# An antibody for a charged, helical surface of a DUF86 protein

A surface that mixes charged side chains with exposed backbone poses a chemical problem: a binder must replace the water it strips from polar groups while finding enough nonpolar surface to rest on. The site here, formed by helices and a connecting loop of a bacterial DUF86 domain-containing protein, was such a surface. The binder was an antibody Fv.

Target sequence: MKDDRLYAVHVRESIEKIESYTREGKKTFLADSKTQDAVVRNLQILAESSKRLSDGLKARHAQIDWSSIAGFRNVAVHEYLGIDLGQIWDIVERDLPPLKKAIADILKQLGVT

Starting design: VH: EVQLVQSGAEVKKPGESLKISCKGSGYDFTRSFIGWVRQMPGKGLEWMGDIYTEESLTYYSEKFKVQVTISADKSISTAYLQWSSLKASDTAMYYCARMLIYSSGEYDYWGQGTLVTVSS VL: DIVMTQTPLSLSVTPGQPASISCRSSQSLGGFLIKTLLHWYLQKPGQSPQLLIYEVSKRFEGVPDRFSGSGSGTDFTLKISRVEAEDVGVYYCMQNTEIPPTFGQGTKVEIK

The predicted pose of the binder on its target:
């Protein structure tokens, strides 16, 4: 509850940046290391901010695998040269949309537009 | 033994207020949500909302959001469902149910139900 | 809101025979990092709902192994391998993958 508004806004912003960076699709993402680095950085921010959300908010969105999202920080830190870009694209394509919806619901609950 | 014990049946008139209760025992009440589910006579189950008991963080179905208030008093392990002005259409069975914060989002134990009858 | 549609709405079963109940969601309930929070409840006549199956296929404590759940995406099934007299009641699927949680309409199972 303490800084939940701040962290939920950071997650939303990170998702929106990733969406912006990946708008031209998978082929472009796989070919552009600047875009890859920007996406990875925002996944790290997303992971750290998600970790700081309160347990009650996360428990109400139990469909989200919060422990795996927190692990984005570790993947980016430990395996920079070994990052699986296909896996990163799968996260962007399949998992960010439902996470964005969960964060929007959280922000609405917290009175943030 | 985990138990959710609800307050007794109520017979009310339109316009009256009502607060029904759900008391949890046999577990750490603060590590759970308590949800409220309506079942109109001969009908299915409808989720009304739930509350995270540690922080009194509430979630409502849009259908019920302005019609009821969900609350909890964690010092006595009790959740409440409350109307400020009952309508005949509120005649139904009301269940409370527990969802643990580390669960897969299932309501695992249910109260016995509180029958609310609203008639003129 | 995710609409949950059950079929059939009513089943009349000879004791000892299998029964199968379908639950279809209006949108997919799973993903790579999205758990499929699809649960099954039984409401016996005059009783509160009771949890049978959670997270598609996991049996709740004390639930007999004649009950099994399966499915993915939008299509889910509850099976009773051999229906017994105590299995009479209304079966509901419920999703909690997305707020608000929603129930199917119910399937009434009775013995003929």
């Amino acid at each position: 509850m303490k800084d939940d508004r701040l962290y939920a806004v950071h997650v939303r912003e990170s998702i929106e940046k990733i969406e912006s960076y990946t708008r031209e699709g998978k082929k472009t993402f796989l070919a552009d290391s600047k875009t890859q680095d920007a996406v990875v950085r925002n996944l790290q921010i997303l992971a750290e901010s998600s970790k700081r959300l309160s347990d009650g908010l996360k428990a109400r969105h139990a469909q989200i695998d919060w422990s795996s999202i927190a692990g984005f920080r570790n993947v980016a830190v430990h395996e920079y040269l070994g990052i699986d870009l296909g896996q990163i694209w799968d996260i962007v394509e399949r998992d960010l949309p439902p996470l964005k919806k969960a964060i929007a619901d959280i922000l609405k609950q917290l009175g943030v537009t | 033994e985990v138990q959710l014990v609800q307050s007794g049946a109520e017979v009310k008139k339109p316009g009256e207020s009502l607060k029904i209760s759900c008391k949890g025992s046999g577990y750490d009440f603060t590590r759970s949500f308590i949800g409220w589910v309506r079942q109109m006579p001969g009908k299915g189950l409808e989720w009304m909302g739930d509350i995270y008991t540690e922080e009194s963080l509430t979630y409502y179905s849009e259908k019920f959001k302005v019609q009821v208030t969900i609350s909890a008093d964690k010092s006595i392990s009790t959740a409440y469902l409350q109307w400020s002005s009952l309508k005949a259409s509120d005649t139904a069975m009301y269940y409370c149910a527990r969802m643990l914060i580390y669960s897969s989002g299932e309501y695992d134990y249910w109260g016995q139900g509180t029958l609310v009858t609203v008639s003129s | 809101d995710i609409v949950m549609t059950q079929t059939p709405l009513s089943l009349s079963v000879t004791p000892g025979q299998p029964a199968s109940i379908s639950c279809r969601s209006s949108q997919s309930l799973g993903g790579f990092l999205i758990k499929t929070l699809l649960h099954w409840y039984l409401q016996k006549p005059g009783q509160s709902p009771q949890l049978l199956i959670y997270e598609v296929s996991k049996r709740f404590e004390g639930v007999p192994d004649r009950f099994s759940g399966s499915g993915s995406g939008t299509d889910f099934t509850l099976k009773i391998s051999r229906v017994e007299a105590e299995d009479v009641g209304v079966y509901y699927c419920m999703q909690n993958t997305e707020i608000p949680p929603t129930f199917g309409q119910g399937t009434k199972v009775e013995i003929k």

Residues are numbered sequentially along each chain, without an antibody numbering scheme. Every structure and outcome reflects a computed view of the interface, not a laboratory measurement.

## Target Arg60 and the neighboring loop

The first trial combined heavy D50H/Y52V with light F32Y. Heavy Asp50 had formed a salt bridge with target Arg60, heavy Tyr52 had covered target Gly56, and light Phe32 had rested against target Asp95. Modeling suggested that the binder lost much of its starting affinity, and no reliable complex emerged. Removing the arginine's negative partner was a plausible cause, although the mutations could not be separated.

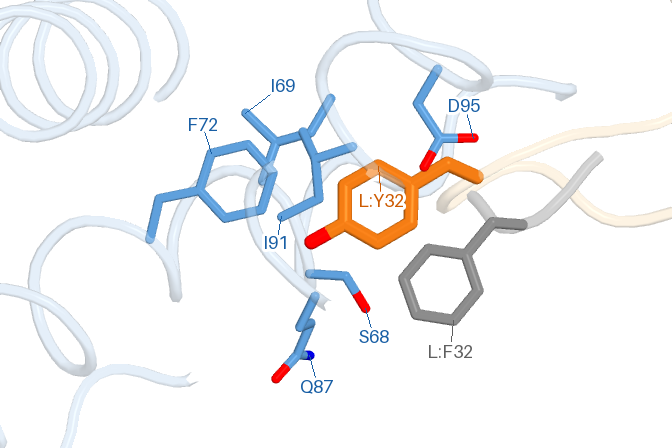
Light F32Y laid onto the earlier pose, with the old side chain gray, the new one orange, and target residues including Phe72, Ile91 and Asp95 blue. Each close-up shows one of several predicted models, with close polar atoms joined by dashes; a bond that most other predictions lack is treated as absent in the text.

The second trial applied heavy D50Q/Y59Q and light L37T to the starting design. Heavy Asp50 and Tyr59 had both contacted target Arg60, the tyrosine also reaching target Gln109, while light Leu37 had lain against target Ala62 and Gln63. The combination appeared severely detrimental to predicted binding and left the antibody's placement uncertain. Glutamine supplies neither a negative charge nor a flat ring, so the arginine may have lost both kinds of support.

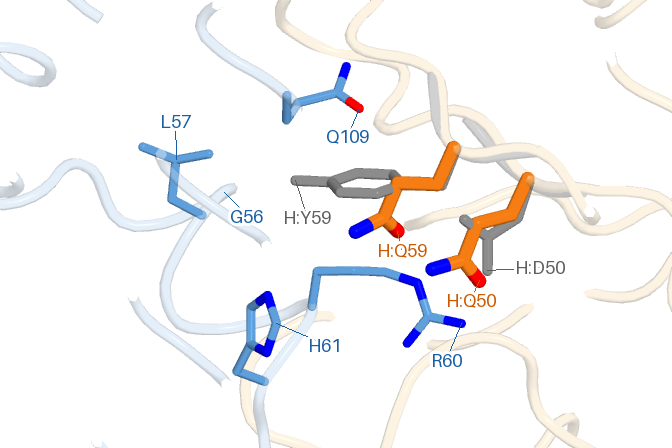
Heavy D50Q/Y59Q laid onto the earlier pose, near target Arg60, His61 and Gln109.

The third trial was light K35T/N96Q. Light Lys35 had shared a backbone hydrogen bond with target Gln63 and leaned on target Asp65; light Asn96 had hydrogen-bonded to target Arg60. In the computational screen, the pair was predicted to weaken binding greatly, and it gave no dependable structure. Branched threonine might have disturbed the backbone pairing, or the longer glutamine might have misplaced its amide.

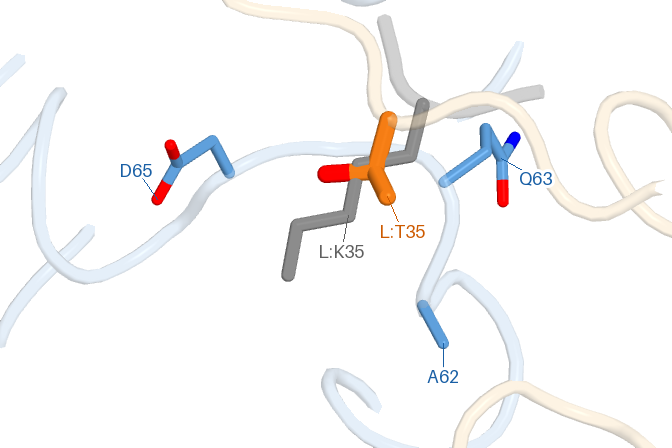
Light K35T beside target Ala62, Gln63 and Asp65.

The fourth trial paired heavy L57N with light I99T. Heavy Leu57 had touched target Leu57 and Gln109, and light Ile99 had touched target Arg60. These mutations seemed to leave modeled affinity roughly intact, and the starting design was retained. Heavy Asn57 gained a backbone-mediated hydrogen bond with target Arg60, while light Thr99 only grazed target His61 and Gln109. The arginine lost its contact with heavy Met99 and its bond to light Asn96, so gains and losses may have canceled.

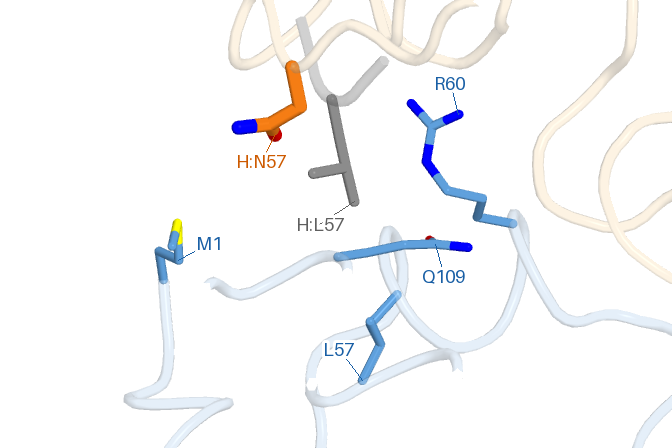
Heavy L57N among target Met1, Leu57, Arg60 and Gln109.

The fifth trial was light I34G/K35R/T97V. All three original residues had contacted target Gln63, and light Ile34 had also met target Pro98. The mutations made predicted binding far weaker than at the start, with no trustworthy arrangement of the complex. Glycine removes packing surface and loosens the backbone, which could have unsettled the antibody loop.

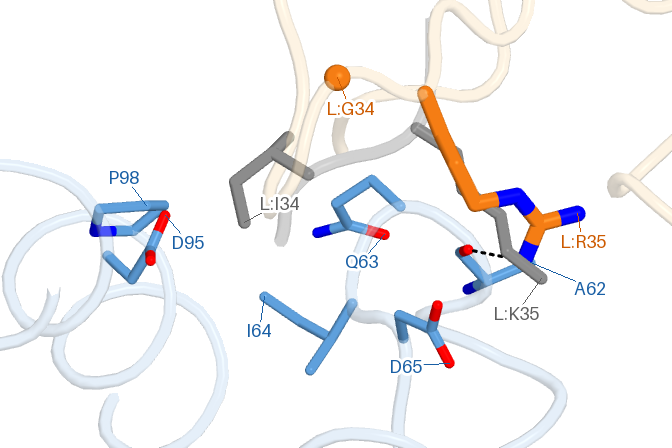
Light I34G/K35R near target Gln63, Asp65 and Pro98.

The sixth trial, heavy D50E with light L37D, changed the salt-bridge partner of target Arg60 and the leucine covering target Ala62 and Gln63. Modeling suggested a large loss of affinity and could not place the antibody securely. Glutamate kept the charge but may have been too long; alternatively, burying aspartate where leucine had been may have been costly. The starting design remained the best design so far.

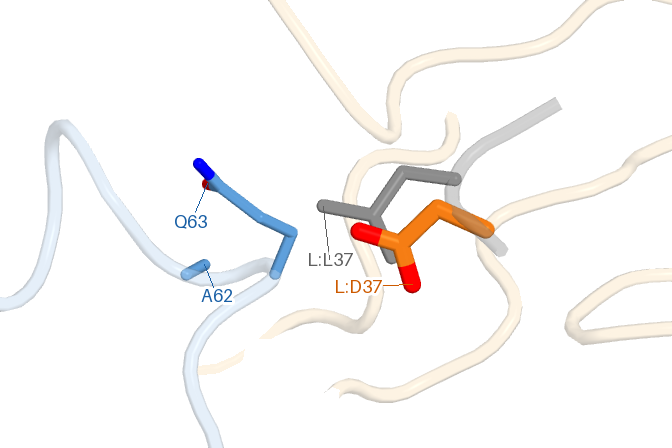
Light L37D beside target Ala62 and Gln63.

## Light CDR1 and the helix bearing target Asp95

The seventh trial was light F32K/F60Y. Light Phe32 had rested on target Asp95, whereas light Phe60, in CDR2, had no persistent target contact. The pair appeared beneficial to predicted binding and was carried forward. Light Lys32 still lay against target Asp95, without a salt bridge, and light Tyr60 remained unengaged. A positive side chain plausibly suited the acidic neighborhood, though contacts also shifted elsewhere: target Gln109 exchanged heavy Tyr59 for light Ile99, and light Glu98 approached the like-charged target Asp105.

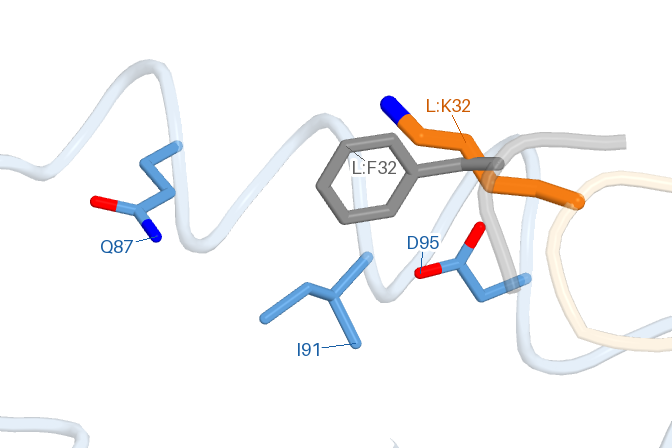
Light F32K near target Gln87, Ile91 and Asp95.

The eighth trial added light K32R/T97V, replacing that lysine and a threonine that had packed against and hydrogen-bonded to target Gln63. The pair was predicted to strengthen binding further, and both mutations were kept. Light Arg32 formed salt bridges with target Asp90 and Asp95, despite lying against the positive target Arg94. Light Val97 preserved the threonine's contacts, including the backbone hydrogen bond. Arginine's broad guanidinium group, which can engage separate carboxylates, was therefore the likelier contributor, although it was not tested alone.

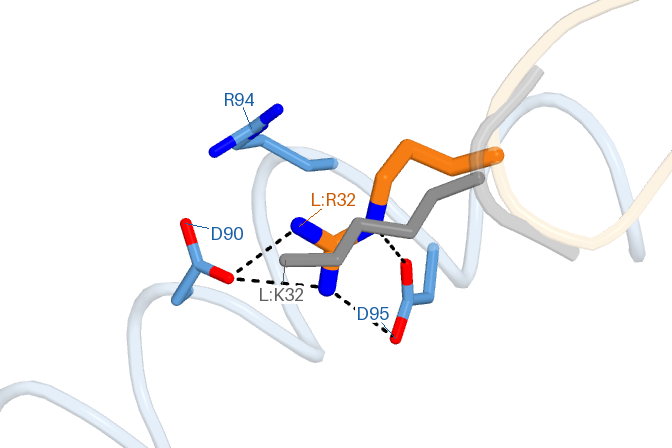
Light K32R with target Asp90, Arg94 and Asp95.

## The surroundings of target Arg60 and Arg94

The ninth trial combined heavy E55T with light N96P. Heavy Glu55 had only brushed target Met1, while light Asn96 had hydrogen-bonded to target Arg60. The pair seemed to diminish modeled affinity relative to the best design so far and was dropped. Heavy Thr55 remained marginal, and light Pro96 merely grazed target Gln63. The missing bond may have mattered, but its loss had been tolerated in the fourth trial, so proline's backbone constraint was also suspect.

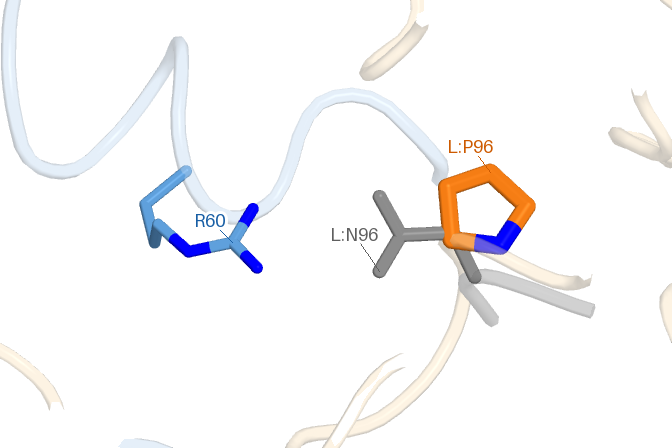
Light N96P beside target Arg60.

The tenth trial was heavy D50G/L57W. Heavy Asp50 had remained paired with target Arg60, and heavy Leu57 by then rested on target Met1. These mutations made predicted binding much weaker and were discarded. No credible complex emerged; the deleted carboxylate was a likely cause, though the bulky tryptophan could have contributed.

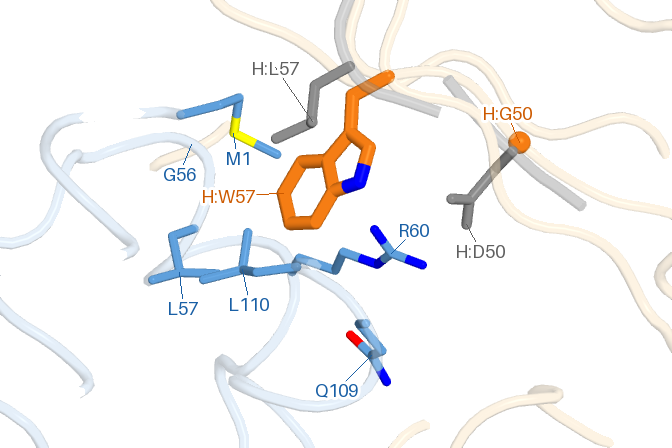
Heavy D50G/L57W near target Met1, Arg60 and Gln109.

The eleventh trial joined heavy L57N/S103G with light G31Y. Heavy Leu57 had contacted target Met1, heavy Ser103 had skimmed target Ala62, and light Gly31 had lacked a steady partner. Modeling suggested that the binder gained affinity, making this the best design so far. Light Tyr31 packed against and hydrogen-bonded to target Arg94, whereas heavy Asn57 and Gly103 made little or no contact. Elsewhere, heavy Arg31 gained a salt bridge with target Asp55, and light Leu33 reached target Phe72. Tyrosine's ring and hydroxyl suit an arginine neighbor, but these indirect gains may also have helped.

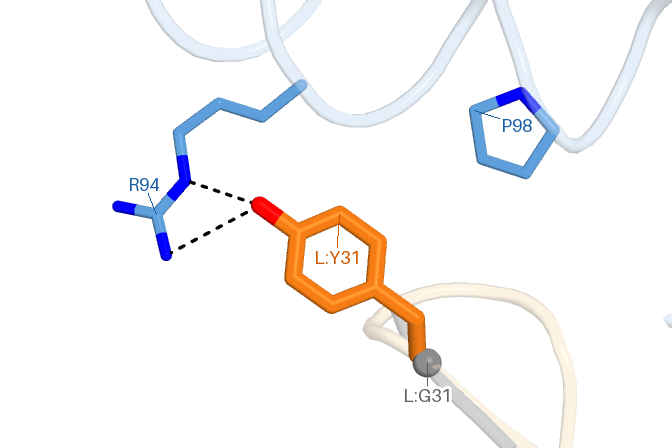
Light G31Y with target Arg94 and Pro98.

## The target's Ala62–Gln63 loop and flanking helices

The twelfth trial was light L37N/N96M/I99Q. Light Leu37 had covered target Ala62 and Gln63, while light Asn96 and Ile99 had engaged target Arg60, the isoleucine also touching target Gln109. In the screen, the set was predicted to weaken binding sharply and was not kept. Light Asn37 lost target Ala62, and light Met96 lost the hydrogen bond. Light Gln99 bonded to the backbone of target Arg60, but heavy Asp50, Tyr59 and Met99 ceased to pack against that residue. New polar contacts apparently could not repay the lost enclosure.

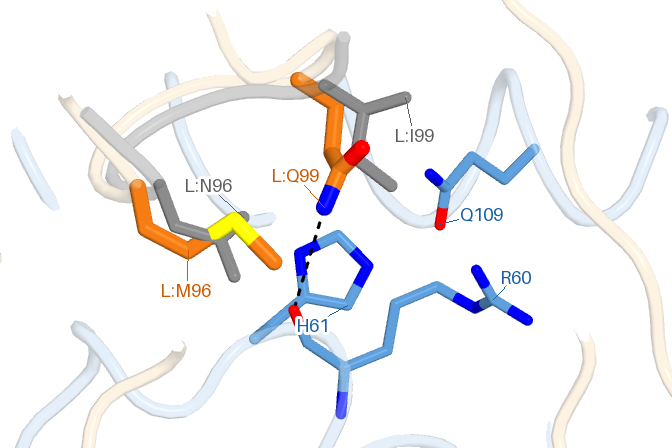
Light N96M/I99Q near target Arg60, His61 and Gln109.

The thirteenth trial combined heavy I101Q/S104W with light L37Q. Heavy Ile101 had sat on target Ala59, heavy Ser104 had brushed target Ala62, and light Leu37 had spanned target Ala62 and Gln63. The mutations seemed to diminish computed affinity greatly and were set aside. Heavy Gln101 retained its contact, heavy Trp104 found no stable partner, and light Gln37 kept only target Gln63. The salt bridge to target Asp55 also disappeared. Polar amides were probably poor replacements for hydrocarbon beside the two alanines.

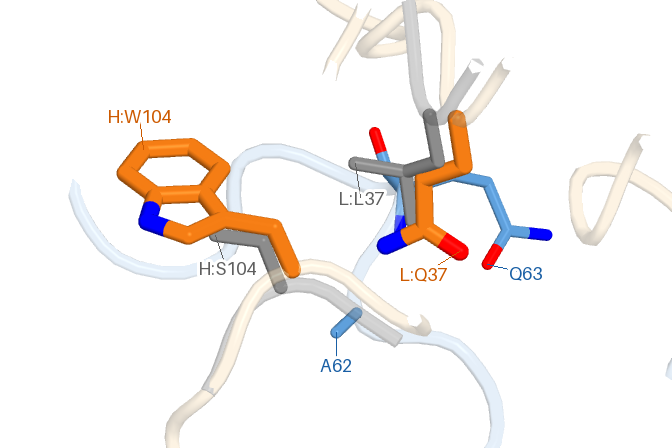
Light L37Q and heavy S104W near target Ala62 and Gln63.

The fourteenth trial combined heavy Y59G with light Y31R/I34L. Heavy Tyr59 had supported target Arg60, light Tyr31 had engaged target Arg94, and light Ile34 had touched target Gln63 and Pro98. The mutations made predicted binding far weaker than for the best design so far, leaving the complex unresolved. Loss of the aromatic rings, or repulsion between light Arg31 and target Arg94, could have been responsible.

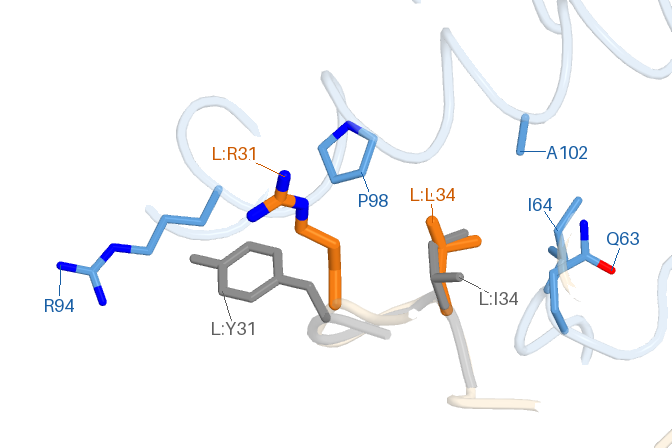
Light Y31R/I34L near target Gln63, Arg94 and Pro98.

## The whole interface

The best design overall came from the eleventh trial and was predicted to bind far better than the start. It carried heavy L57N/S103G and light G31Y/F32R/F60Y/T97V.

Final design: VH: EVQLVQSGAEVKKPGESLKISCKGSGYDFTRSFIGWVRQMPGKGLEWMGDIYTEESNTYYSEKFKVQVTISADKSISTAYLQWSSLKASDTAMYYCARMLIYGSGEYDYWGQGTLVTVSS VL: DIVMTQTPLSLSVTPGQPASISCRSSQSLGYRLIKTLLHWYLQKPGQSPQLLIYEVSKRYEGVPDRFSGSGSGTDFTLKISRVEAEDVGVYYCMQNVEIPPTFGQGTKVEIK

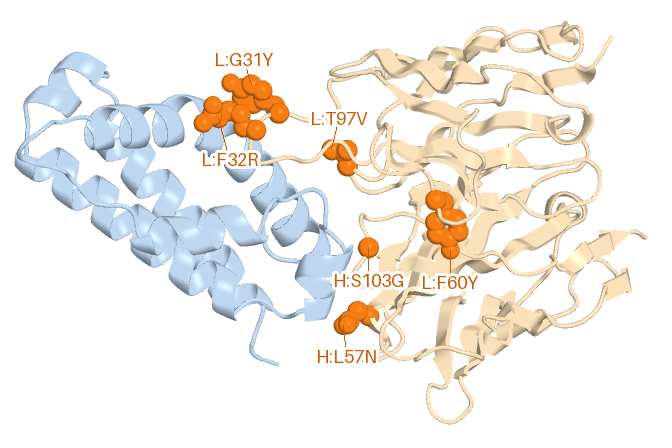
The final complex, with the target pale blue, the binder pale orange, and side chains that differ from the start as orange spheres.

The predictions favored enclosing target Arg60 with aspartate at heavy 50, asparagine at light 96, and aromatic or nonpolar side chains at heavy 33, 59 and 99 and light 99. Along the target loop, they favored backbone pairing through light Leu33 and Lys35, with nonpolar packing from light Ile34 and Leu37 and nearby heavy Ile101. On the helix bearing target Asp90, Arg94 and Asp95, they favored arginine at light 32 facing the acids and tyrosine at light 31 against the arginine.

Because every trial combined mutations, these individual preferences remain inferences. With that caution, the predictions argued against replacing heavy Asp50 or light Asn96, putting polar residues at light 37, or reducing heavy Tyr59 or light Ile34 to glycine.